A nanobody against a Pseudomonas aeruginosa copper-binding protein

The target, a copper-binding protein from Pseudomonas aeruginosa: MKTRYLYATLLLALTFGAQAETMPGMAMEDMQTQQAAATATAEGTVKAIAPDRASITVAHGAVPTLRWPPMTMRFKITPEQSHGLTVGDRVTFDFRVDAGAASIVAIRRQ

The starting binder, a nanobody: QVQLVESGGGLVQAEGSLRLSCLVSGDVTELILIGWYRQAPGKQREFVARIDGDDGTEYADSVRGRFTISKDNSKKTLYLQMGSLQPEDTAVYYCRLNLTRVYWGQGTQVTVSS

The two are predicted to dock like this:
Amino acid sequence: MKTRYLYATLLLALTFGAQAETMPGMAMEDMQTQQAAATATAEGTVKAIAPDRASITVAHGAVPTLRWPPMTMRFKITPEQSHGLTVGDRVTFDFRVDAGAASIVAIRRQ
Amino acid sequence: QVQLVESGGGLVQAEGSLRLSCLVSGDVTELILIGWYRQAPGKQREFVARIDGDDGTEYADSVRGRFTISKDNSKKTLYLQMGSLQPEDTAVYYCRLNLTRVYWGQGTQVTVSS
């Protein structure tokens, strides 16, 4: 048997051993956290609804997962999601932040 | 990755004006929750001005009426127009963005001479 086959097999085995020490999930998780949209939950009072009902302004409580203090913020919404909402409503909502835009994922009156 | 780069700092005499810029690179389409902080030598970093989540503006009392924050989303640029500058405005000025995490720029030096 030619020794070059055994030599090639040993090199492949050595490379598999190093794979356990790389932390691809750690680097990917850091990048995914910074690249992926963040979803969060908040409560607040509807302060305004745009005439086309494509955005709402909510004075909401803190959002600790994003390190947001209580503040007033504009959220994109669909007319279907905004159905039945009025200014002054207390709401609980899930939202997503992506590329500096905040969008309602789910919203309900309390 | 999001990066913030400040520019427009320099040396100016008291009562003078400067305009700072902060260029935002990366996947950011709306400039909200973005603002300016400053740090004088030997002092803690302090808030200057911010664009809030409803596009409203907030100012520290020490700069209200003298400084104006503004933005151009199409150029991904935040501005700080500084007027009636005083020696106590001398500091390194930092751009800060807080969306899903906090981003800081490297800072630009503003020096106001009497």

The site takes in target residues from Gln32 to Ala38, from Leu66 to Arg74 and from Val97 to Ala101, mixing nonpolar side chains with accessible backbone. All three binder loops, CDR1, CDR2 and CDR3, reach it. Numbering runs sequentially along each chain, without an antibody scheme. Every structure and binding effect here is computed and would need confirming by experiment.

The first round puts isoleucine in place of binder Leu99, a CDR3 residue that hydrogen-bonds through its backbone to target Trp68 and rests against target Gly100. The binder is now predicted to bind more readily, and this becomes the working design. Ile99 keeps both contacts, while a shift in pose draws CDR1 closer to target Ala99 and takes binder Leu33 off target Met73. Isoleucine branches nearer the backbone and may hold the loop in a more suitable shape.

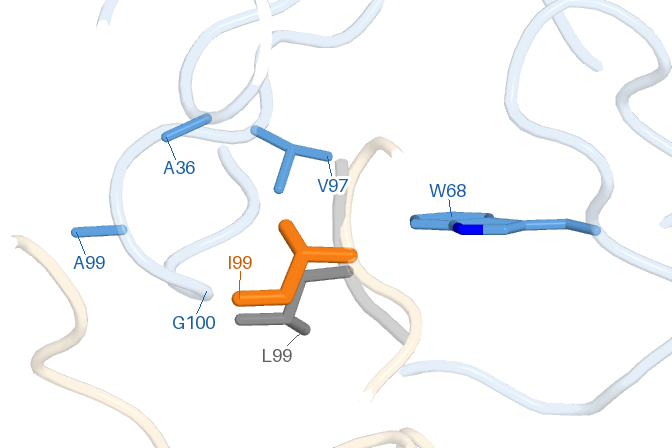
Isoleucine in place of binder Leu99 near target Trp68 and Gly100, with the old side chain gray, the new one orange and the target blue. Here and below, any dashes link polar atoms that lie close in one sampled model; the text follows the consensus of the predictions, so the two can differ.

Next comes glycine in place of binder Asp54, which lies against target Thr72 in CDR2. Predicted affinity improves, and the mutation is carried forward. Gly54 makes a backbone-to-backbone hydrogen bond with Thr72, and binder Asp52 settles onto target Met71, though CDR1 gives up its recent gains. Removing the side chain probably lets the loop approach the target strand more closely.

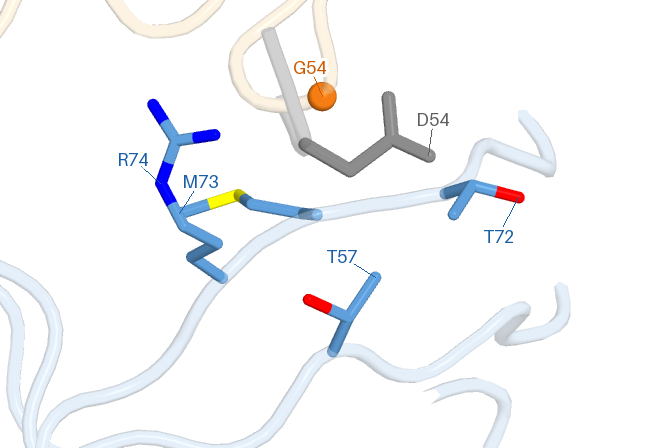
Glycine in place of binder Asp54, with target Thr72, Met73 and Arg74.

Round three tries phenylalanine in place of binder Ile32, a CDR1 residue nestled against target Trp68, Met73 and Gly100. The model suggests this disfavors complex formation, and Ile32 stays. Phe32 touches the same residues from a shifted pose, so the contacts alone do not explain the loss. The ring may be too bulky for this nonpolar patch.

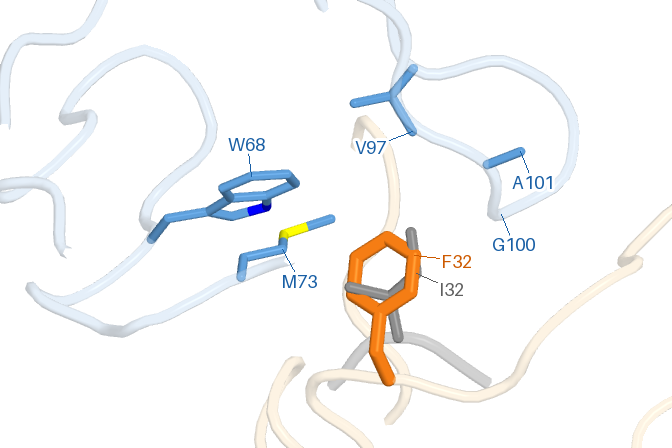
Phenylalanine in place of binder Ile32 near target Trp68, Met73 and Gly100, with the old binder laid onto the new pose.

Round four puts valine in place of binder Thr29, whose backbone and side chain both hydrogen-bond to the backbone of target Ala99. From what the model says, this likely has little effect on binding, and it is not adopted. Val29 keeps the backbone bond and replaces the hydroxyl's bond with nonpolar contact, apparently an even trade.

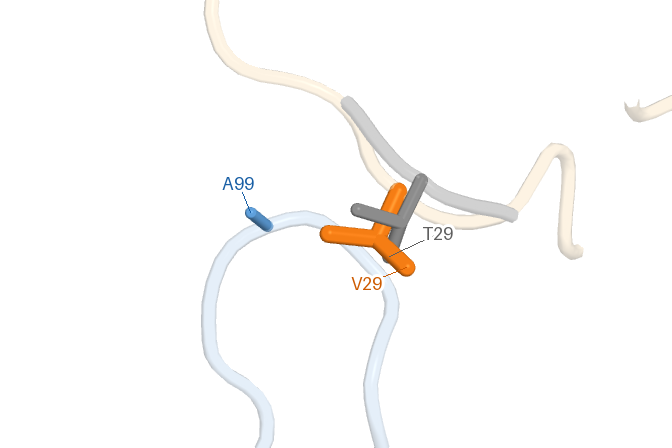
Valine in place of binder Thr29 beside target Ala99, with the old binder laid onto the new pose.

Round five combines phenylalanine in place of binder Thr29, bonded to target Ala99, with valine in place of binder Glu30, which leans on target Gly100. The pair is predicted to be highly detrimental to binding and is dropped. The model cannot place this variant with confidence, so there are no new contacts to read, and neither mutation can be blamed alone.

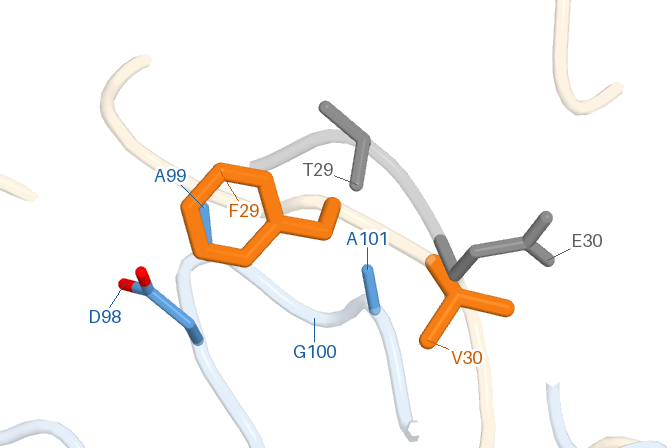
Phenylalanine and valine in place of binder Thr29 and Glu30, laid onto the earlier pose near target Ala99 and Gly100.

Round six has threonine in place of binder Glu30, the neighbor of target Gly100. The binder is expected to bind about as before, and the working design is unchanged. Thr30 stays against Gly100 and hydrogen-bonds to its backbone, while binder Thr100 gains a bond to the backbone of target Ala36. These additions bring no clear benefit, but the result suggests that position 30 does not need a charge.

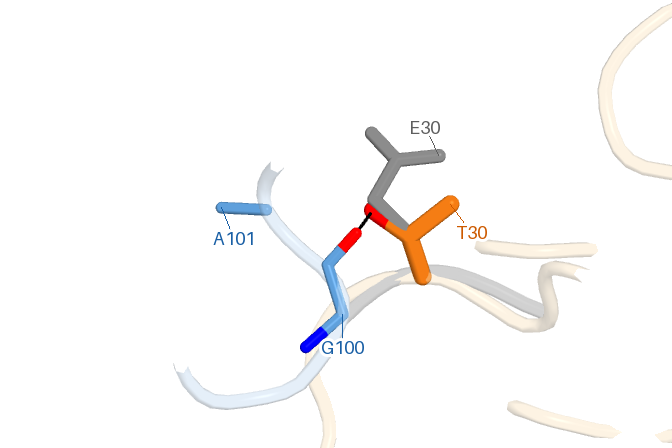
Threonine in place of binder Glu30, with target Gly100 and Ala101.

Round seven puts methionine in place of binder Asn98, a CDR3 residue that hydrogen-bonds to the backbone of target Leu66 and Arg67. Computed affinity is compromised, so Asn98 stays. Met98 only grazes these residues and target Trp68, and binder Thr100 loses touch with target Leu66. Methionine has no amide to offer the target backbone, which likely accounts for the loss.

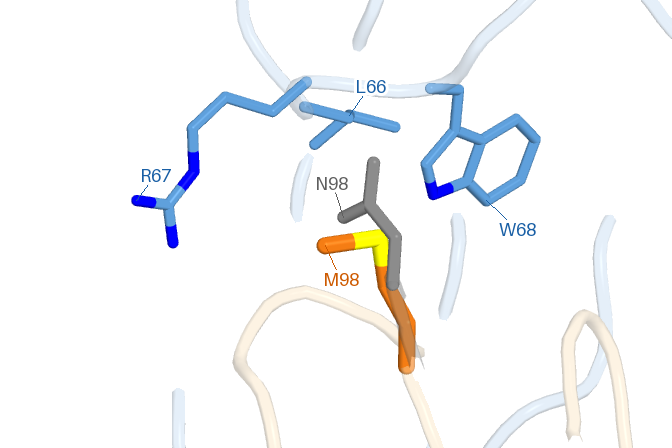
Methionine in place of binder Asn98, with target Leu66, Arg67 and Trp68.

Round eight tries methionine in place of binder Ile32, in the patch formed by target Trp68, Met73 and Gly100. In the model this strongly disfavors complex formation, and it is set aside. No reliable pose emerges. Since phenylalanine also fares worse here, being nonpolar seems insufficient, and isoleucine's compact, branched shape may be what fits.

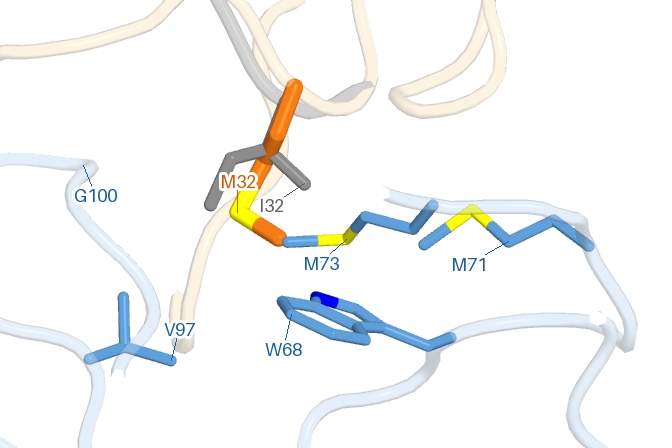
Methionine in place of binder Ile32, laid onto the earlier pose near target Trp68, Met73 and Gly100.

Round nine pairs asparagine in place of binder Gly53, which only brushes target Thr72, Met73 and Arg74, with leucine in place of binder Asn98, bonded to target Leu66 and Arg67. By the model's account, the pair likely diminishes binding, and neither is kept. Asn53 meets target Met73 and Leu98 meets target Trp68, but the hydrogen bonds from position 98 are gone. That loss is a plausible cause, though the two mutations cannot be separated.

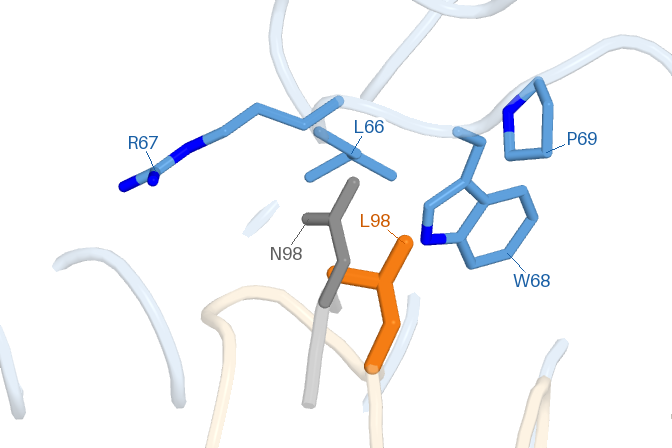
Leucine in place of binder Asn98, with target Leu66, Arg67 and Trp68.

Round ten puts arginine in place of binder Ile99, which has a backbone bond to target Trp68 and sits against target Gly100. This is predicted to be very detrimental to binding, and Ile99 remains. The variant has no dependable pose. A long, charged side chain is probably hard to accommodate among target Trp68, Val97 and Gly100.

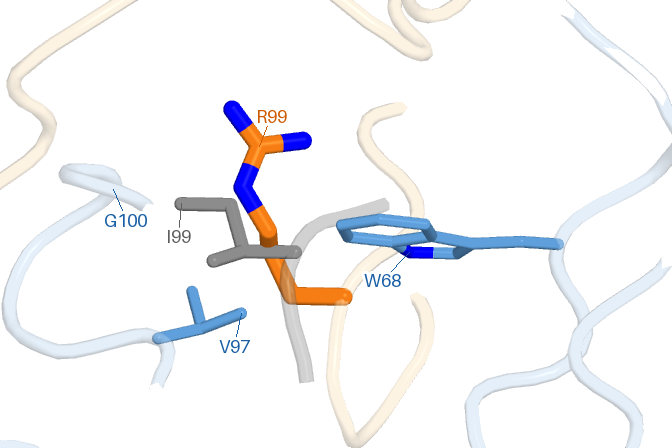
Arginine in place of binder Ile99, laid onto the earlier pose near target Trp68, Val97 and Gly100.

Round eleven brings tryptophan in place of binder Asp27, a CDR1 residue that scarcely reaches target Ala99. The binder is now predicted to bind less readily, and the mutation is discarded. Trp27 lies against target Ala36 and Ala99, and in the shifted pose binder Glu30 forms a salt bridge with target Arg74. These added contacts leave the decline unexplained.

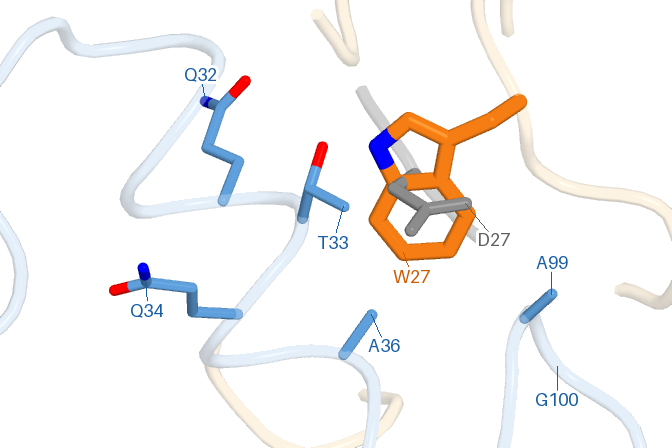
Tryptophan in place of binder Asp27, with target Gln34, Ala36 and Ala99.

Round twelve has aspartate in place of binder Asn98, the partner of the target backbone at Leu66 and Arg67. Predicted affinity falls steeply, and the working design stands. The model finds no convincing placement. Aspartate is nearly asparagine's shape, but it is negatively charged and cannot donate hydrogen bonds, so it would be a poor partner for backbone carbonyls.

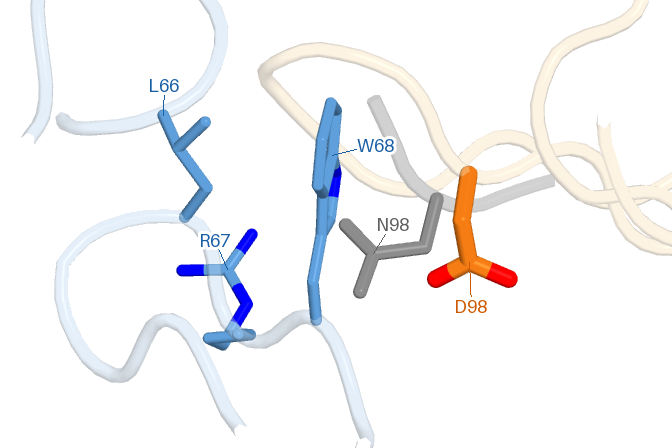
Aspartate in place of binder Asn98, with target Leu66, Arg67 and Trp68.

Round thirteen tries phenylalanine in place of binder Leu33, a CDR1 residue that rests on target Pro69 in the working design. The computed effect is to disfavor complex formation heavily, so Leu33 stays. With no trustworthy pose to inspect, one possibility is that the rigid ring lacks room beside the proline.

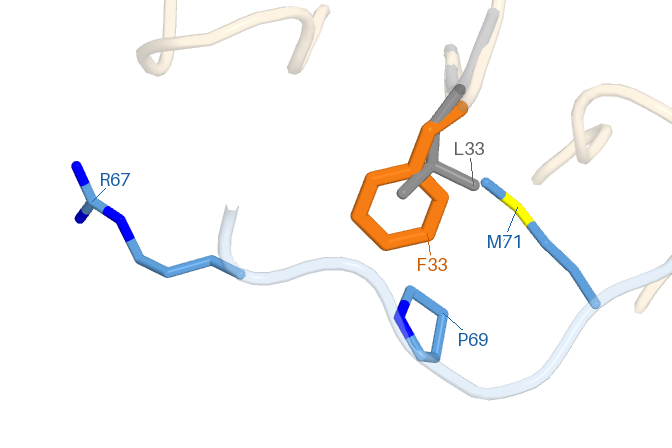
Phenylalanine in place of binder Leu33, laid onto the earlier pose near target Arg67, Pro69 and Met71.

Round fourteen puts isoleucine in place of binder Asn98, again the residue bonded to target Leu66 and Arg67. The model indicates that this likely diminishes binding, and it is not retained. Ile98 makes only glancing contact there, and a new salt bridge from binder Glu30 to target Arg74 does not compensate. Each replacement at 98 removes the amide, which points to that group as the useful feature.

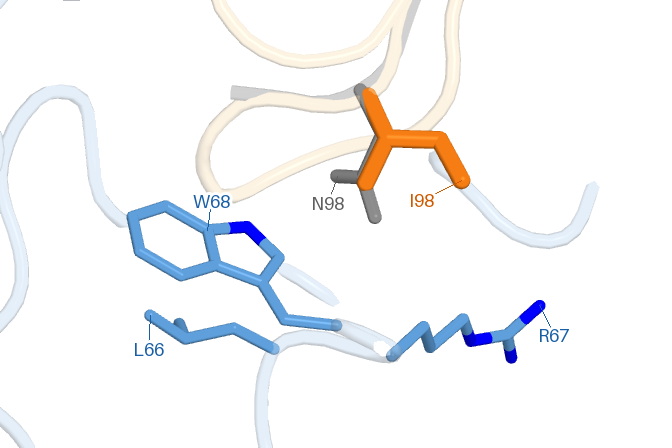
Isoleucine in place of binder Asn98 near target Leu66, Arg67 and Trp68, with the old binder laid onto the new pose.

Round fifteen has phenylalanine in place of binder Ile99, which contacts target Trp68 and Gly100. Applied to this binder, it is predicted to harm binding severely, and it is dropped. The pose becomes uncertain. Phenylalanine and arginine are both larger than leucine or isoleucine, suggesting that space here is limited.

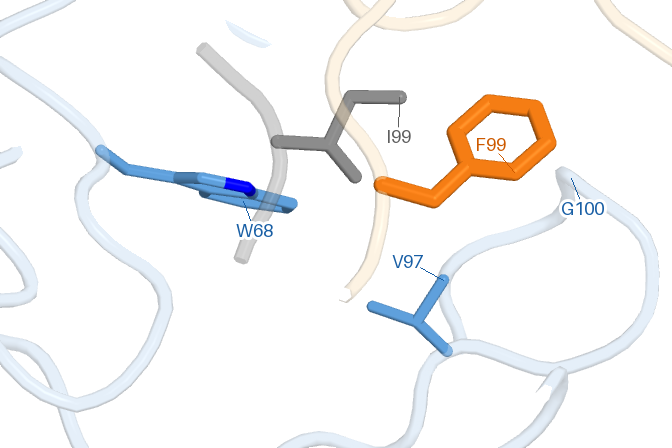
Phenylalanine in place of binder Ile99, with target Trp68, Val97 and Gly100.

Round sixteen combines tyrosine in place of binder Thr29, bonded to target Ala99, with isoleucine in place of binder Asp52, which lies on target Met71. The binder is now predicted to bind far more readily, and both mutations enter the working design. Tyr29 keeps the backbone bond and packs against Ala99, while Ile52 stays on Met71. As the pose shifts, binder Glu30 regains a backbone bond to target Ala99, binder Ile32 leaves target Gly100, and binder Gly54 loses its bond to target Thr72. A nonpolar partner plausibly suits methionine better than a carboxylate does, but the gain belongs to the pair. It also shows that an aromatic ring at 29 can be accommodated, despite round five.

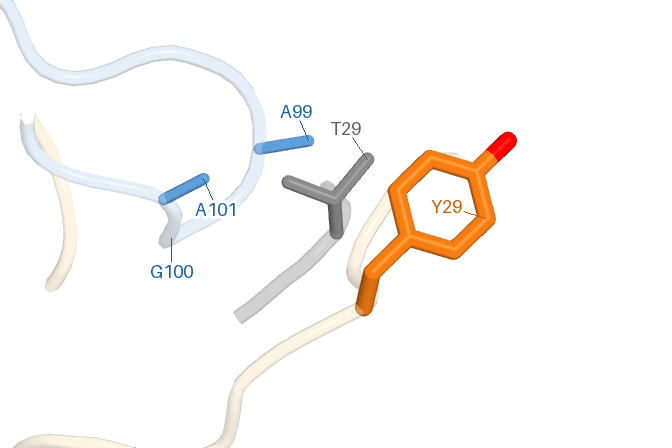
Tyrosine in place of binder Thr29, with target Ala99, Gly100 and Ala101.

Round seventeen puts arginine in place of binder Ile52, which packs against target Met71. Predicted affinity is badly compromised, and Ile52 stays. Arg52 touches target Pro69 and Met71 and hydrogen-bonds to the backbone of target Pro70. Binder Gly54 recovers its bond to target Thr72, while binder Glu30 loses its bond to target Ala99. The likely cost is holding a charge against a nonpolar surface, which would also fit the weaker showing of the designs with aspartate here.

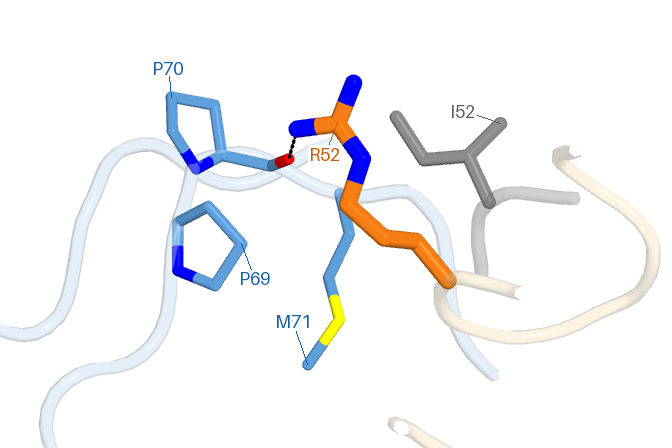
Arginine in place of binder Ile52, with target Pro69, Pro70 and Met71.

The best design overall comes from round sixteen and carries Tyr29, Ile52, Gly54 and Ile99. It is predicted to bind far better than the starting nanobody, with a confidently modelled interface.

Its sequence: QVQLVESGGGLVQAEGSLRLSCLVSGDVYELILIGWYRQAPGKQREFVARIIGGDGTEYADSVRGRFTISKDNSKKTLYLQMGSLQPEDTAVYYCRLNITRVYWGQGTQVTVSS

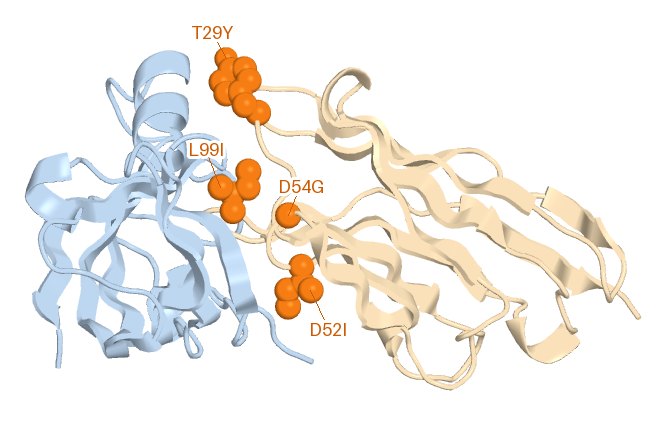
The final complex, with the target pale blue, the binder pale orange and the side chains that differ from the start as orange spheres.

The predictions favor a binder that pairs with this target's exposed backbone and covers its nonpolar patches with modestly sized side chains. On the binder, that means asparagine at 98 for the backbone of target Leu66 and Arg67, and isoleucine at 99, whose backbone bonds to target Trp68. Isoleucine is also preferred at 32, against target Trp68 and Met73, and at 52, against target Met71, with leucine at 33 on target Pro69 and glycine at 54. Binder positions 29 and 30 hold target Ala99 through their backbones and tolerate some side-chain variation, and tyrosine at 29 is supported only together with Ile52. Binder Thr100 and Arg101, never varied, complete the interface around target Gln35, Ala38 and Val97.

The predictions argue against aromatic rings at binder positions 32, 33 and 99, methionine at 32, tryptophan at 27, arginine at 52 or 99, and giving up the amide at 98. They also show that extra contacts alone are a poor guide, since several variants gain them and still lose predicted affinity.